The target is a MoaD/ThiS family protein.

Target sequence: MRVIFRLFGQLRSTLGNKAEVEIELEDKEITVLEAIEFLTKTYPELDGLLFTNKKLHSFYNIMINSKTIHHEELSTYLVTEDKTEISILPFVAGG

Starting minibinder sequence: NLSLMEKIEIFDELMMKEYEEFMKGLEKLLAGISSKEEAEERFEKEMEEFAKILREAFKKFMKEN

Structure prediction before any mutation:
Amino acid sequence: MRVIFRLFGQLRSTLGNKAEVEIELEDKEITVLEAIEFLTKTYPELDGLLFTNKKLHSFYNIMINSKTIHHEELSTYLVTEDKTEISILPFVAGG
Amino acid sequence: NLSLMEKIEIFDELMMKEYEEFMKGLEKLLAGISSKEEAEERFEKEMEEFAKILREAFKKFMKEN
């Protein structure tokens, strides 16, 4: 299964203006939070920007299909479709 | 008329220099802090303040567009 991350703000600038990152997973089903954790394993320079003490920073808004995924749902929201796009934004107010 | 995601992409491009300057300034600031706990606390504070600035700038951008 493939997941496409859309990166904004300091995440994008840290990767040298790379706005999209594709992560290929062997799993057929993964939570949004697990997908973000795999992103930081592939791009270690993002780990400190996204997490402190294994907790995702609360100021990021996480979106799938232009819909906000609430932080309390990240560990249970399942990604099951190939090429699902997950956007991570520091400037849109989250719910 | 542009979609929400298209406006987000335009705003993100407009702010790229600010992201780069913020991150360079933050790296310098943190390099002067020897305590790991203090550096992590300062990093989170600075990131939260920057996020507030970005959200206000984005609100203004959305009102003008």

Every structure and binding outcome described here is a computational prediction, not a measurement.

## Design 1: F43->T and L54->Y

With the binder edits F43->T and L54->Y, predicted affinity is much lower than for the starting design. Originally, binder F43 rests against target G48 and L49, and binder L54 against target P90 and F91. The edited binder has no reliable placement, so its contacts are unknown. Shrinking one hydrophobic side chain while enlarging another may spoil the fit of helix 2. The starting design remains the current lead.

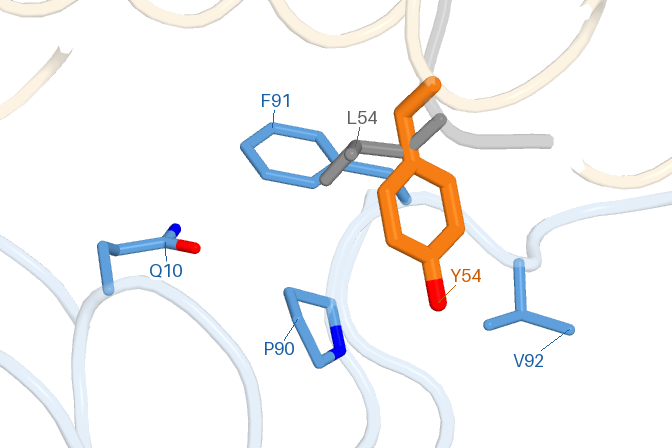
Binder edit L54->Y near target Q10, P90, F91 and V92, with the old side chain in gray, the new one in orange and target residues in blue. These views use one predicted model apiece and draw its polar contacts as dashes; some don't hold up in repeat predictions, and the text doesn't count them.

## Design 2: L54->F and F58->V

Pairing L54->F with F58->V is expected to hurt binding badly. In the current lead, both binder residues touch target F91, with L54 also reaching target P90 and F58 reaching target V92. No dependable complex emerges after the edits. Both new side chains are nonpolar, which suggests that this patch needs a particular shape as well as hydrophobicity.

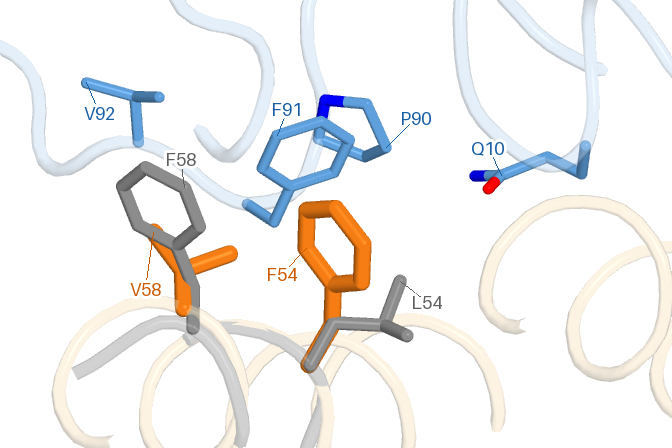
Binder edits L54->F and F58->V, overlaid on the earlier pose, near target P90, F91 and V92.

## Design 3: E13->K and E40->D

E13->K and E40->D together are predicted to boost binding. Binder E13 forms a salt bridge with target R12, whereas K13 has no stable partner. Binder E40 only grazes target N53, while the shorter D40 settles against target T52.

Elsewhere, binder E9 gains a salt bridge to target R12, perhaps making up for the lost one, and binder Y19 reaches target P90. Binder I8 trades target F91 and V92 for A93, and binder D12 loses target F91. Neither edit can be credited alone, and both are carried into the current lead.

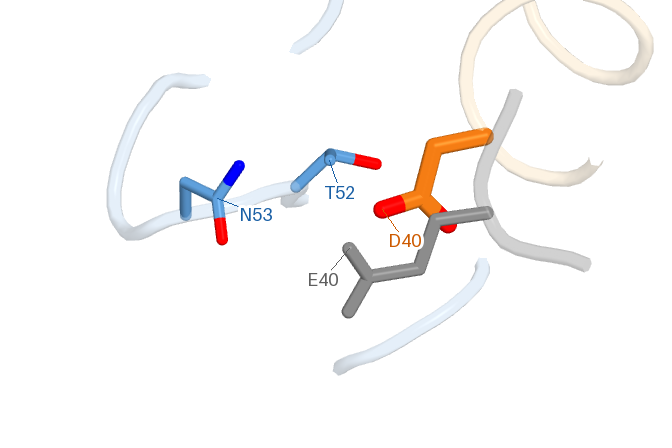
Binder edit E40->D beside target T52 and N53.

## Design 4: A51->K and R55->M

Predicted affinity is far lower with A51->K and R55->M. Both helix 2 positions go from marginal contact to firmer packing, K51 against target F59 and M55 against target V92, and binder I8 regains target F91. However, binder Y19, D40 and E44 lose their packing against target P90, T52 and H57, respectively. The local gains may come at the cost of the fit elsewhere.

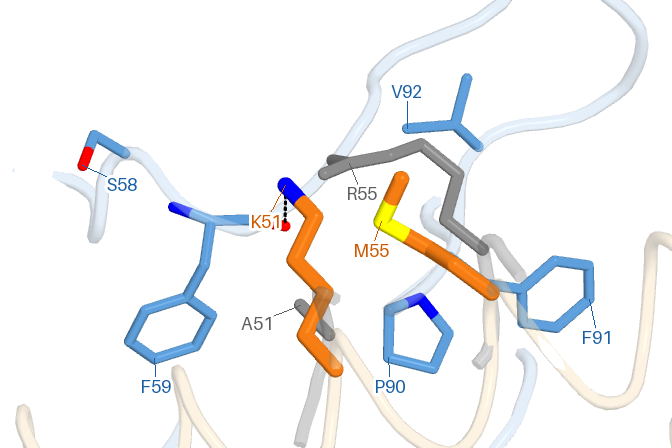
Binder edits A51->K and R55->M near target F59, P90, F91 and V92.

## Design 5: M5->R and D12->I

The helix 1 edits M5->R and D12->I are predicted to diminish binding sharply. Binder M5 lies against target F8 and S66. Binder D12 touches target F8, hydrogen bonds to the backbone of target G9 and forms a salt bridge with target R12. The variant cannot be placed with confidence, but isoleucine can make neither polar interaction, and arginine brings a charge to a largely nonpolar contact. Either could explain the loss.

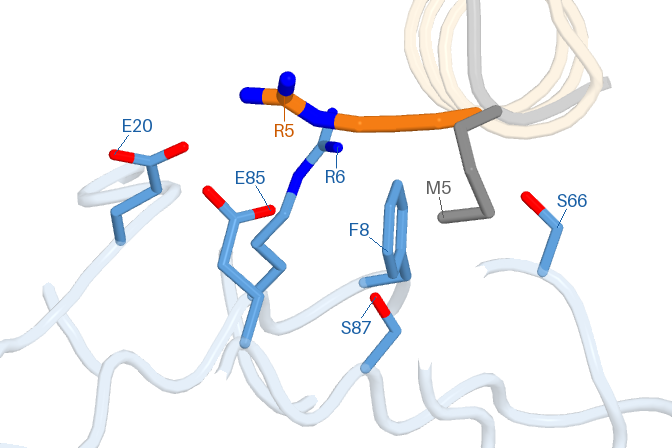
Binder edit M5->R, overlaid on the earlier pose, near target R6, F8 and S66.

## Design 6: I8->V and M47->F

I8->V with M47->F leaves predicted affinity much lower. Binder V8 keeps target F8 and L89 but exchanges A93 for F91. Binder F47 meets target Q10 and F59 just as methionine does, and binder F58 gains target V92. These modest contact changes do not explain so large a drop.

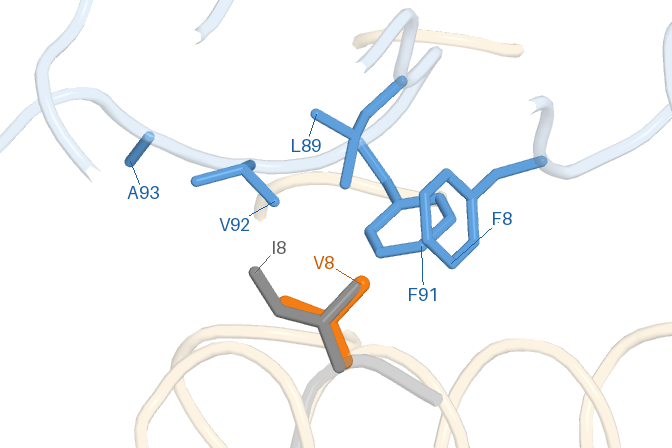
Binder edit I8->V among target F8, L89, F91 and A93.

## Design 7: F11->W and L54->Y

Combining F11->W and L54->Y is expected to hurt binding severely. Binder F11 and L54 approach target F91 from different helices, and L54 also touches target P90. The variant's position on the target is uncertain. Two larger rings may crowd the space around target F91 or disturb the packing between the binder's helices.

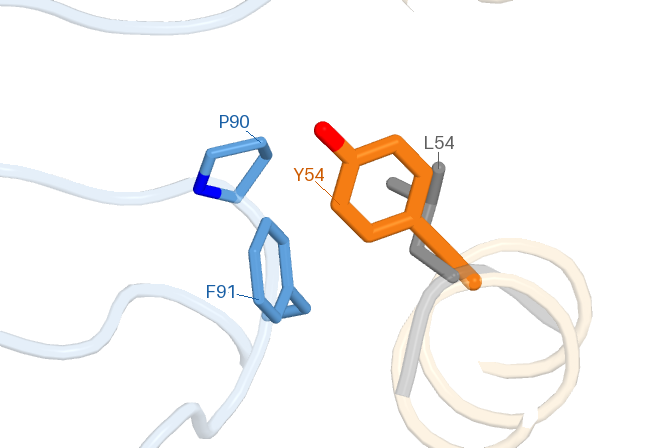
Binder edit L54->Y, overlaid on the earlier pose, beside target P90 and F91.

## Design 8: E44->R and R55->S

With E44->R and R55->S, predicted affinity is higher. Binder E44 hydrogen bonds to target H57 and lies against target H57 and F59, while R44 merely brushes F59. Binder R55 only skims target F91 and V92, but S55 sits against V92 and hydrogen bonds to its backbone. A small hydroxyl side chain suits a close approach to exposed backbone and may account for the gain, although the edits are not tested separately. Both enter the current lead.

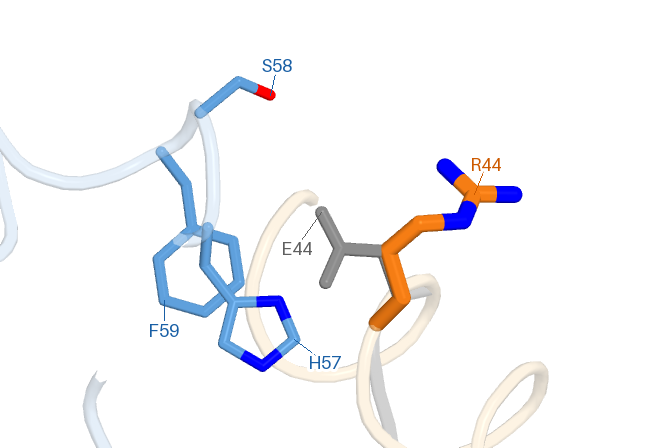
Binder edit E44->R near target H57, S58 and F59.

## Design 9: R44->E and L54->N

The reversal R44->E, together with L54->N, is predicted to diminish binding. Binder E44 hydrogen bonds to target H57 and S58 and again rests against H57 and F59. Binder N54, though, keeps only a faint contact with target F91, where leucine covers both P90 and F91. Binder M5 also loses target S66. The added hydrogen bonds seem not to repay the lost hydrophobic packing, and the current lead keeps R44 and L54.

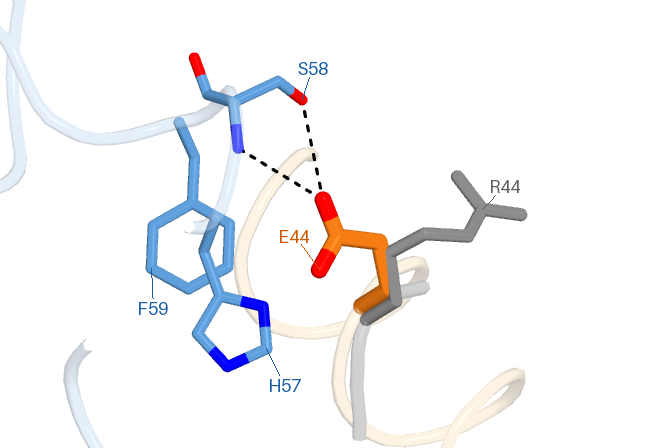
Binder edit R44->E near target H57, S58 and F59.

## Design 10: E9->W and F58->N

Predicted affinity is much lower after E9->W and F58->N. Binder E9 forms salt bridges with target R6 and R12 and touches target F8, while binder F58 lies against target F91 and A93. The variant has no trustworthy pose. Removing an acid from one helix and an aromatic ring from the other plausibly weakens two anchors at once.

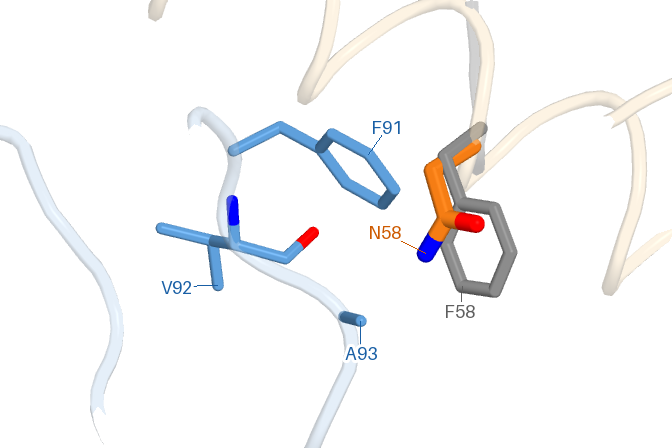
Binder edit F58->N, overlaid on the earlier pose, near target F91, V92 and A93.

## Design 11: Y19->S and M47->K

Y19->S and M47->K are expected to hurt binding. Binder Y19 spans target G9 and P90, whereas the short S19 makes no lasting contact. Binder K47 retains target F59, probably through its aliphatic stem, but gives up target Q10. Binder M5 also loses target S66, and binder L54 loses target P90. Thinner coverage of that proline may contribute to the decline.

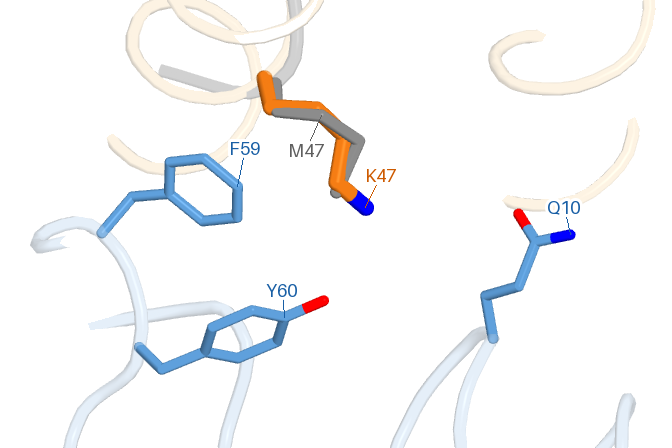
Binder edit M47->K near target Q10, F59 and Y60.

## Design 12: I8->K and Y19->S

Together, I8->K and Y19->S are predicted to diminish binding greatly. Binder I8 occupies a nonpolar patch formed by target F8, L89 and A93, and binder Y19 covers target G9 and P90. The new contacts cannot be read because the pose is unreliable. Burying a lysine in that patch is probably costly, on top of losing the tyrosine ring.

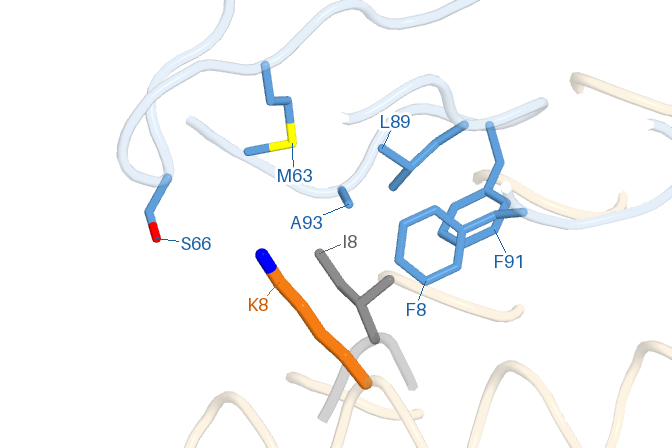
Binder edit I8->K, overlaid on the earlier pose, among target F8, L89, F91 and A93.

## Design 13: L4->K and L54->K

L4->K plus L54->K gives a far lower predicted affinity. Binder L4 sits at the rim, lightly touching target M63, S66, A93 and G94, while binder L54 presses against target P90 and F91. No convincing complex is predicted. A charge facing those two nonpolar rings is the likelier problem, though the rim edit may add to it.

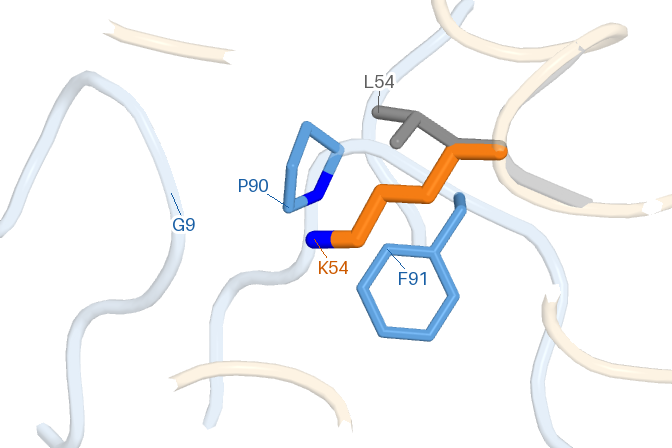
Binder edit L54->K, overlaid on the earlier pose, near target G9, P90 and F91.

## Design 14: L4->I and S55->Y

The edits L4->I and S55->Y are expected to hurt binding a great deal. Binder I4 keeps only a light touch on target S66. Binder Y55 lies against target V92 and A93 but lacks serine's hydrogen bond to the V92 backbone, and binder I8 and F58 both lose target A93. The bulky ring may displace the target's C-terminal tail from those partners.

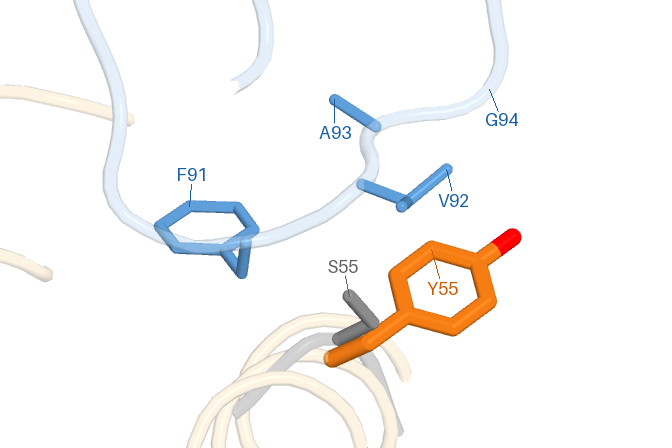
Binder edit S55->Y beside target F91, V92, A93 and G94.

## Design 15: E9->R and L54->G

With E9->R and L54->G, predicted affinity is much lower. Where binder E9 pairs with target R6 and R12, R9 puts a positive charge close to target R6. Binder G54, with no side chain, loses target P90 and hardly reaches F91, and binder M5 loses target S66. Charge repulsion and missing hydrophobic packing probably both contribute.

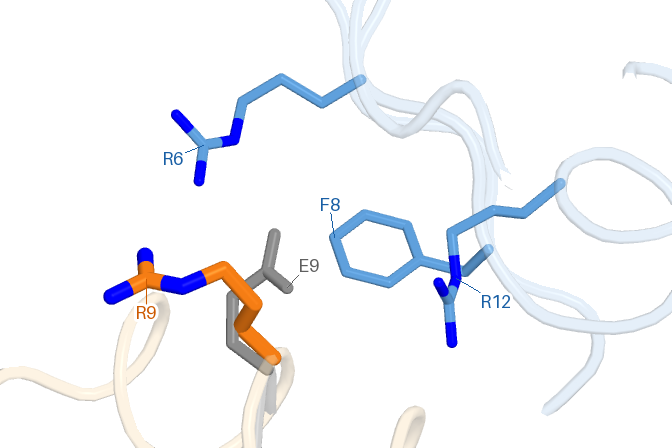
Binder edit E9->R near target R6, F8 and R12.

## Design 16: L4->Q and F58->I

L4->Q and F58->I are predicted to diminish binding strongly. Binder Q4 stays peripheral, grazing target A93 and G94, and binder I58 meets target F91 and A93 as phenylalanine does. Binder M5 loses target S66, and binder L54 loses target P90. A branched side chain may fit less well than a flat ring, but the contacts only partly explain the drop.

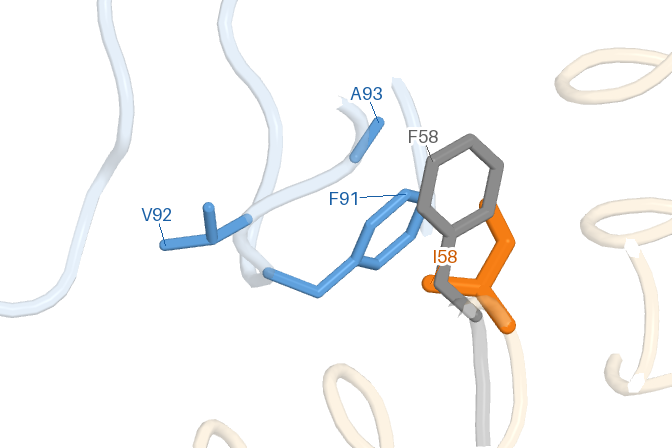
Binder edit F58->I near target F91, V92 and A93.

## Design 17: E48->D and L54->F

Predicted affinity is far lower for E48->D with L54->F. Binder E48 lies along target F59, whereas the shorter D48 only skims S58 and F59. Binder F54 keeps target F91 but not P90. Binder F43 gains target F59, and binder M5 loses target S66. As in design 2, phenylalanine may be a poor match for the space that leucine fills.

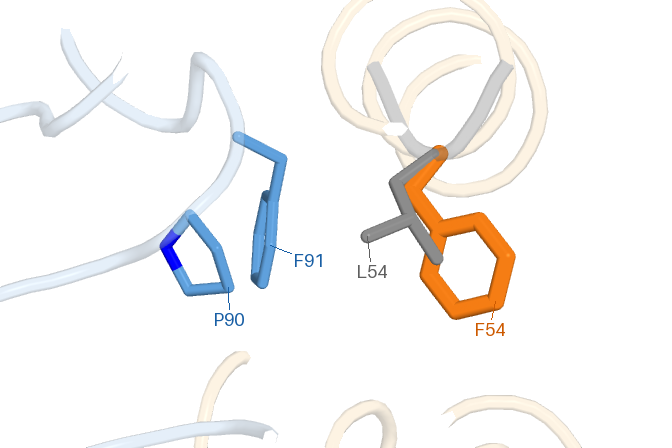
Binder edit L54->F beside target P90 and F91.

## Design 18: M47->L and A51->L

M47->L combined with A51->L is expected to hurt binding heavily. Binder M47 rests against target Q10 and F59, but L47 makes only glancing contacts with target Q10, L49 and Y60. Binder L51 presses against target F59 and P90, which alanine scarcely reaches.

Binder I8 exchanges target A93 for F91 and binder F58 gains target V92, while binder Y19 and D40 lose target P90 and T52, respectively. Design 4 shows those last two losses as well, suggesting that bulk at binder position 51 shifts the interface.

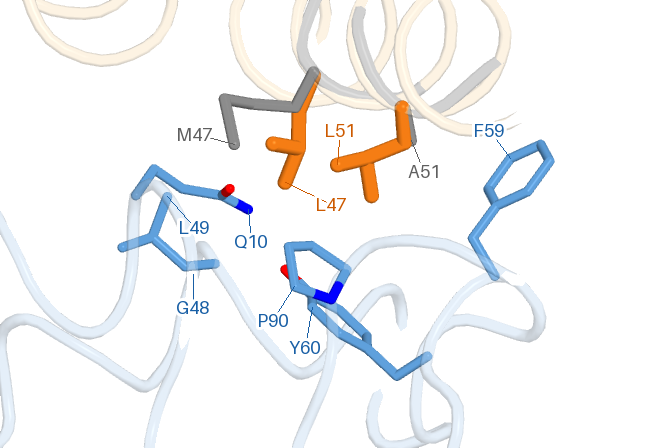
Binder edits M47->L and A51->L, with the old binder overlaid on the new pose, near target Q10, L49, F59, Y60 and P90.

## Overall result

Design 8 is the best overall. It carries E13->K, E40->D, E44->R and R55->S, and its predicted affinity is much higher than that of the starting design.

Final sequence: NLSLMEKIEIFDKLMMKEYEEFMKGLEKLLAGISSKEEADERFRKEMEEFAKILSEAFKKFMKEN

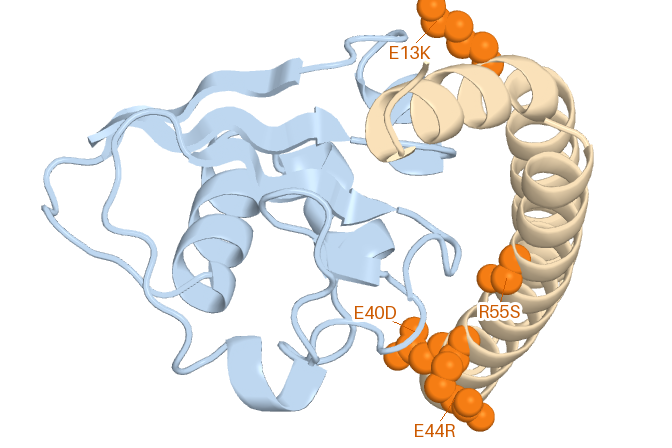
The whole final complex, with the target in pale blue, the binder in pale orange and side chains that differ from the start as orange spheres.

## What the target wants from a binder

All edits come in pairs, so preferences at single positions are inferences. The predictions favor a closely fitted hydrophobic surface around target F8 and the stretch from L89 to A93. Binder M5 and I8 cover target F8, binder F11, L54 and F58 surround target F91, and binder Y19 and L54 meet target P90. Leucine at binder position 54 has the most support, since every design replacing it has lower predicted affinity, whether the substitute is aromatic, polar, charged or glycine.

The predictions also favor acids at binder positions 9 and 12, facing target R6 and R12, and a small hydrogen-bonding residue at position 55, beside the backbone of target V92. Near target F59, they favor a flexible methionine at binder position 47, the reach of glutamate at 48 and a small residue at 51. Binder D40 and F43 extend the interface to target T52, L49 and H57, while the glutamates at binder positions 13 and 44 appear dispensable.

The changes to avoid on the binder, according to these predictions, are charges in the hydrophobic patch, a positive residue at position 9, added bulk at 51 or 55, and loss of the rings at 19, 43 or 58. Even conservative hydrophobic swaps can lower predicted affinity, and a new local contact may cost established ones elsewhere.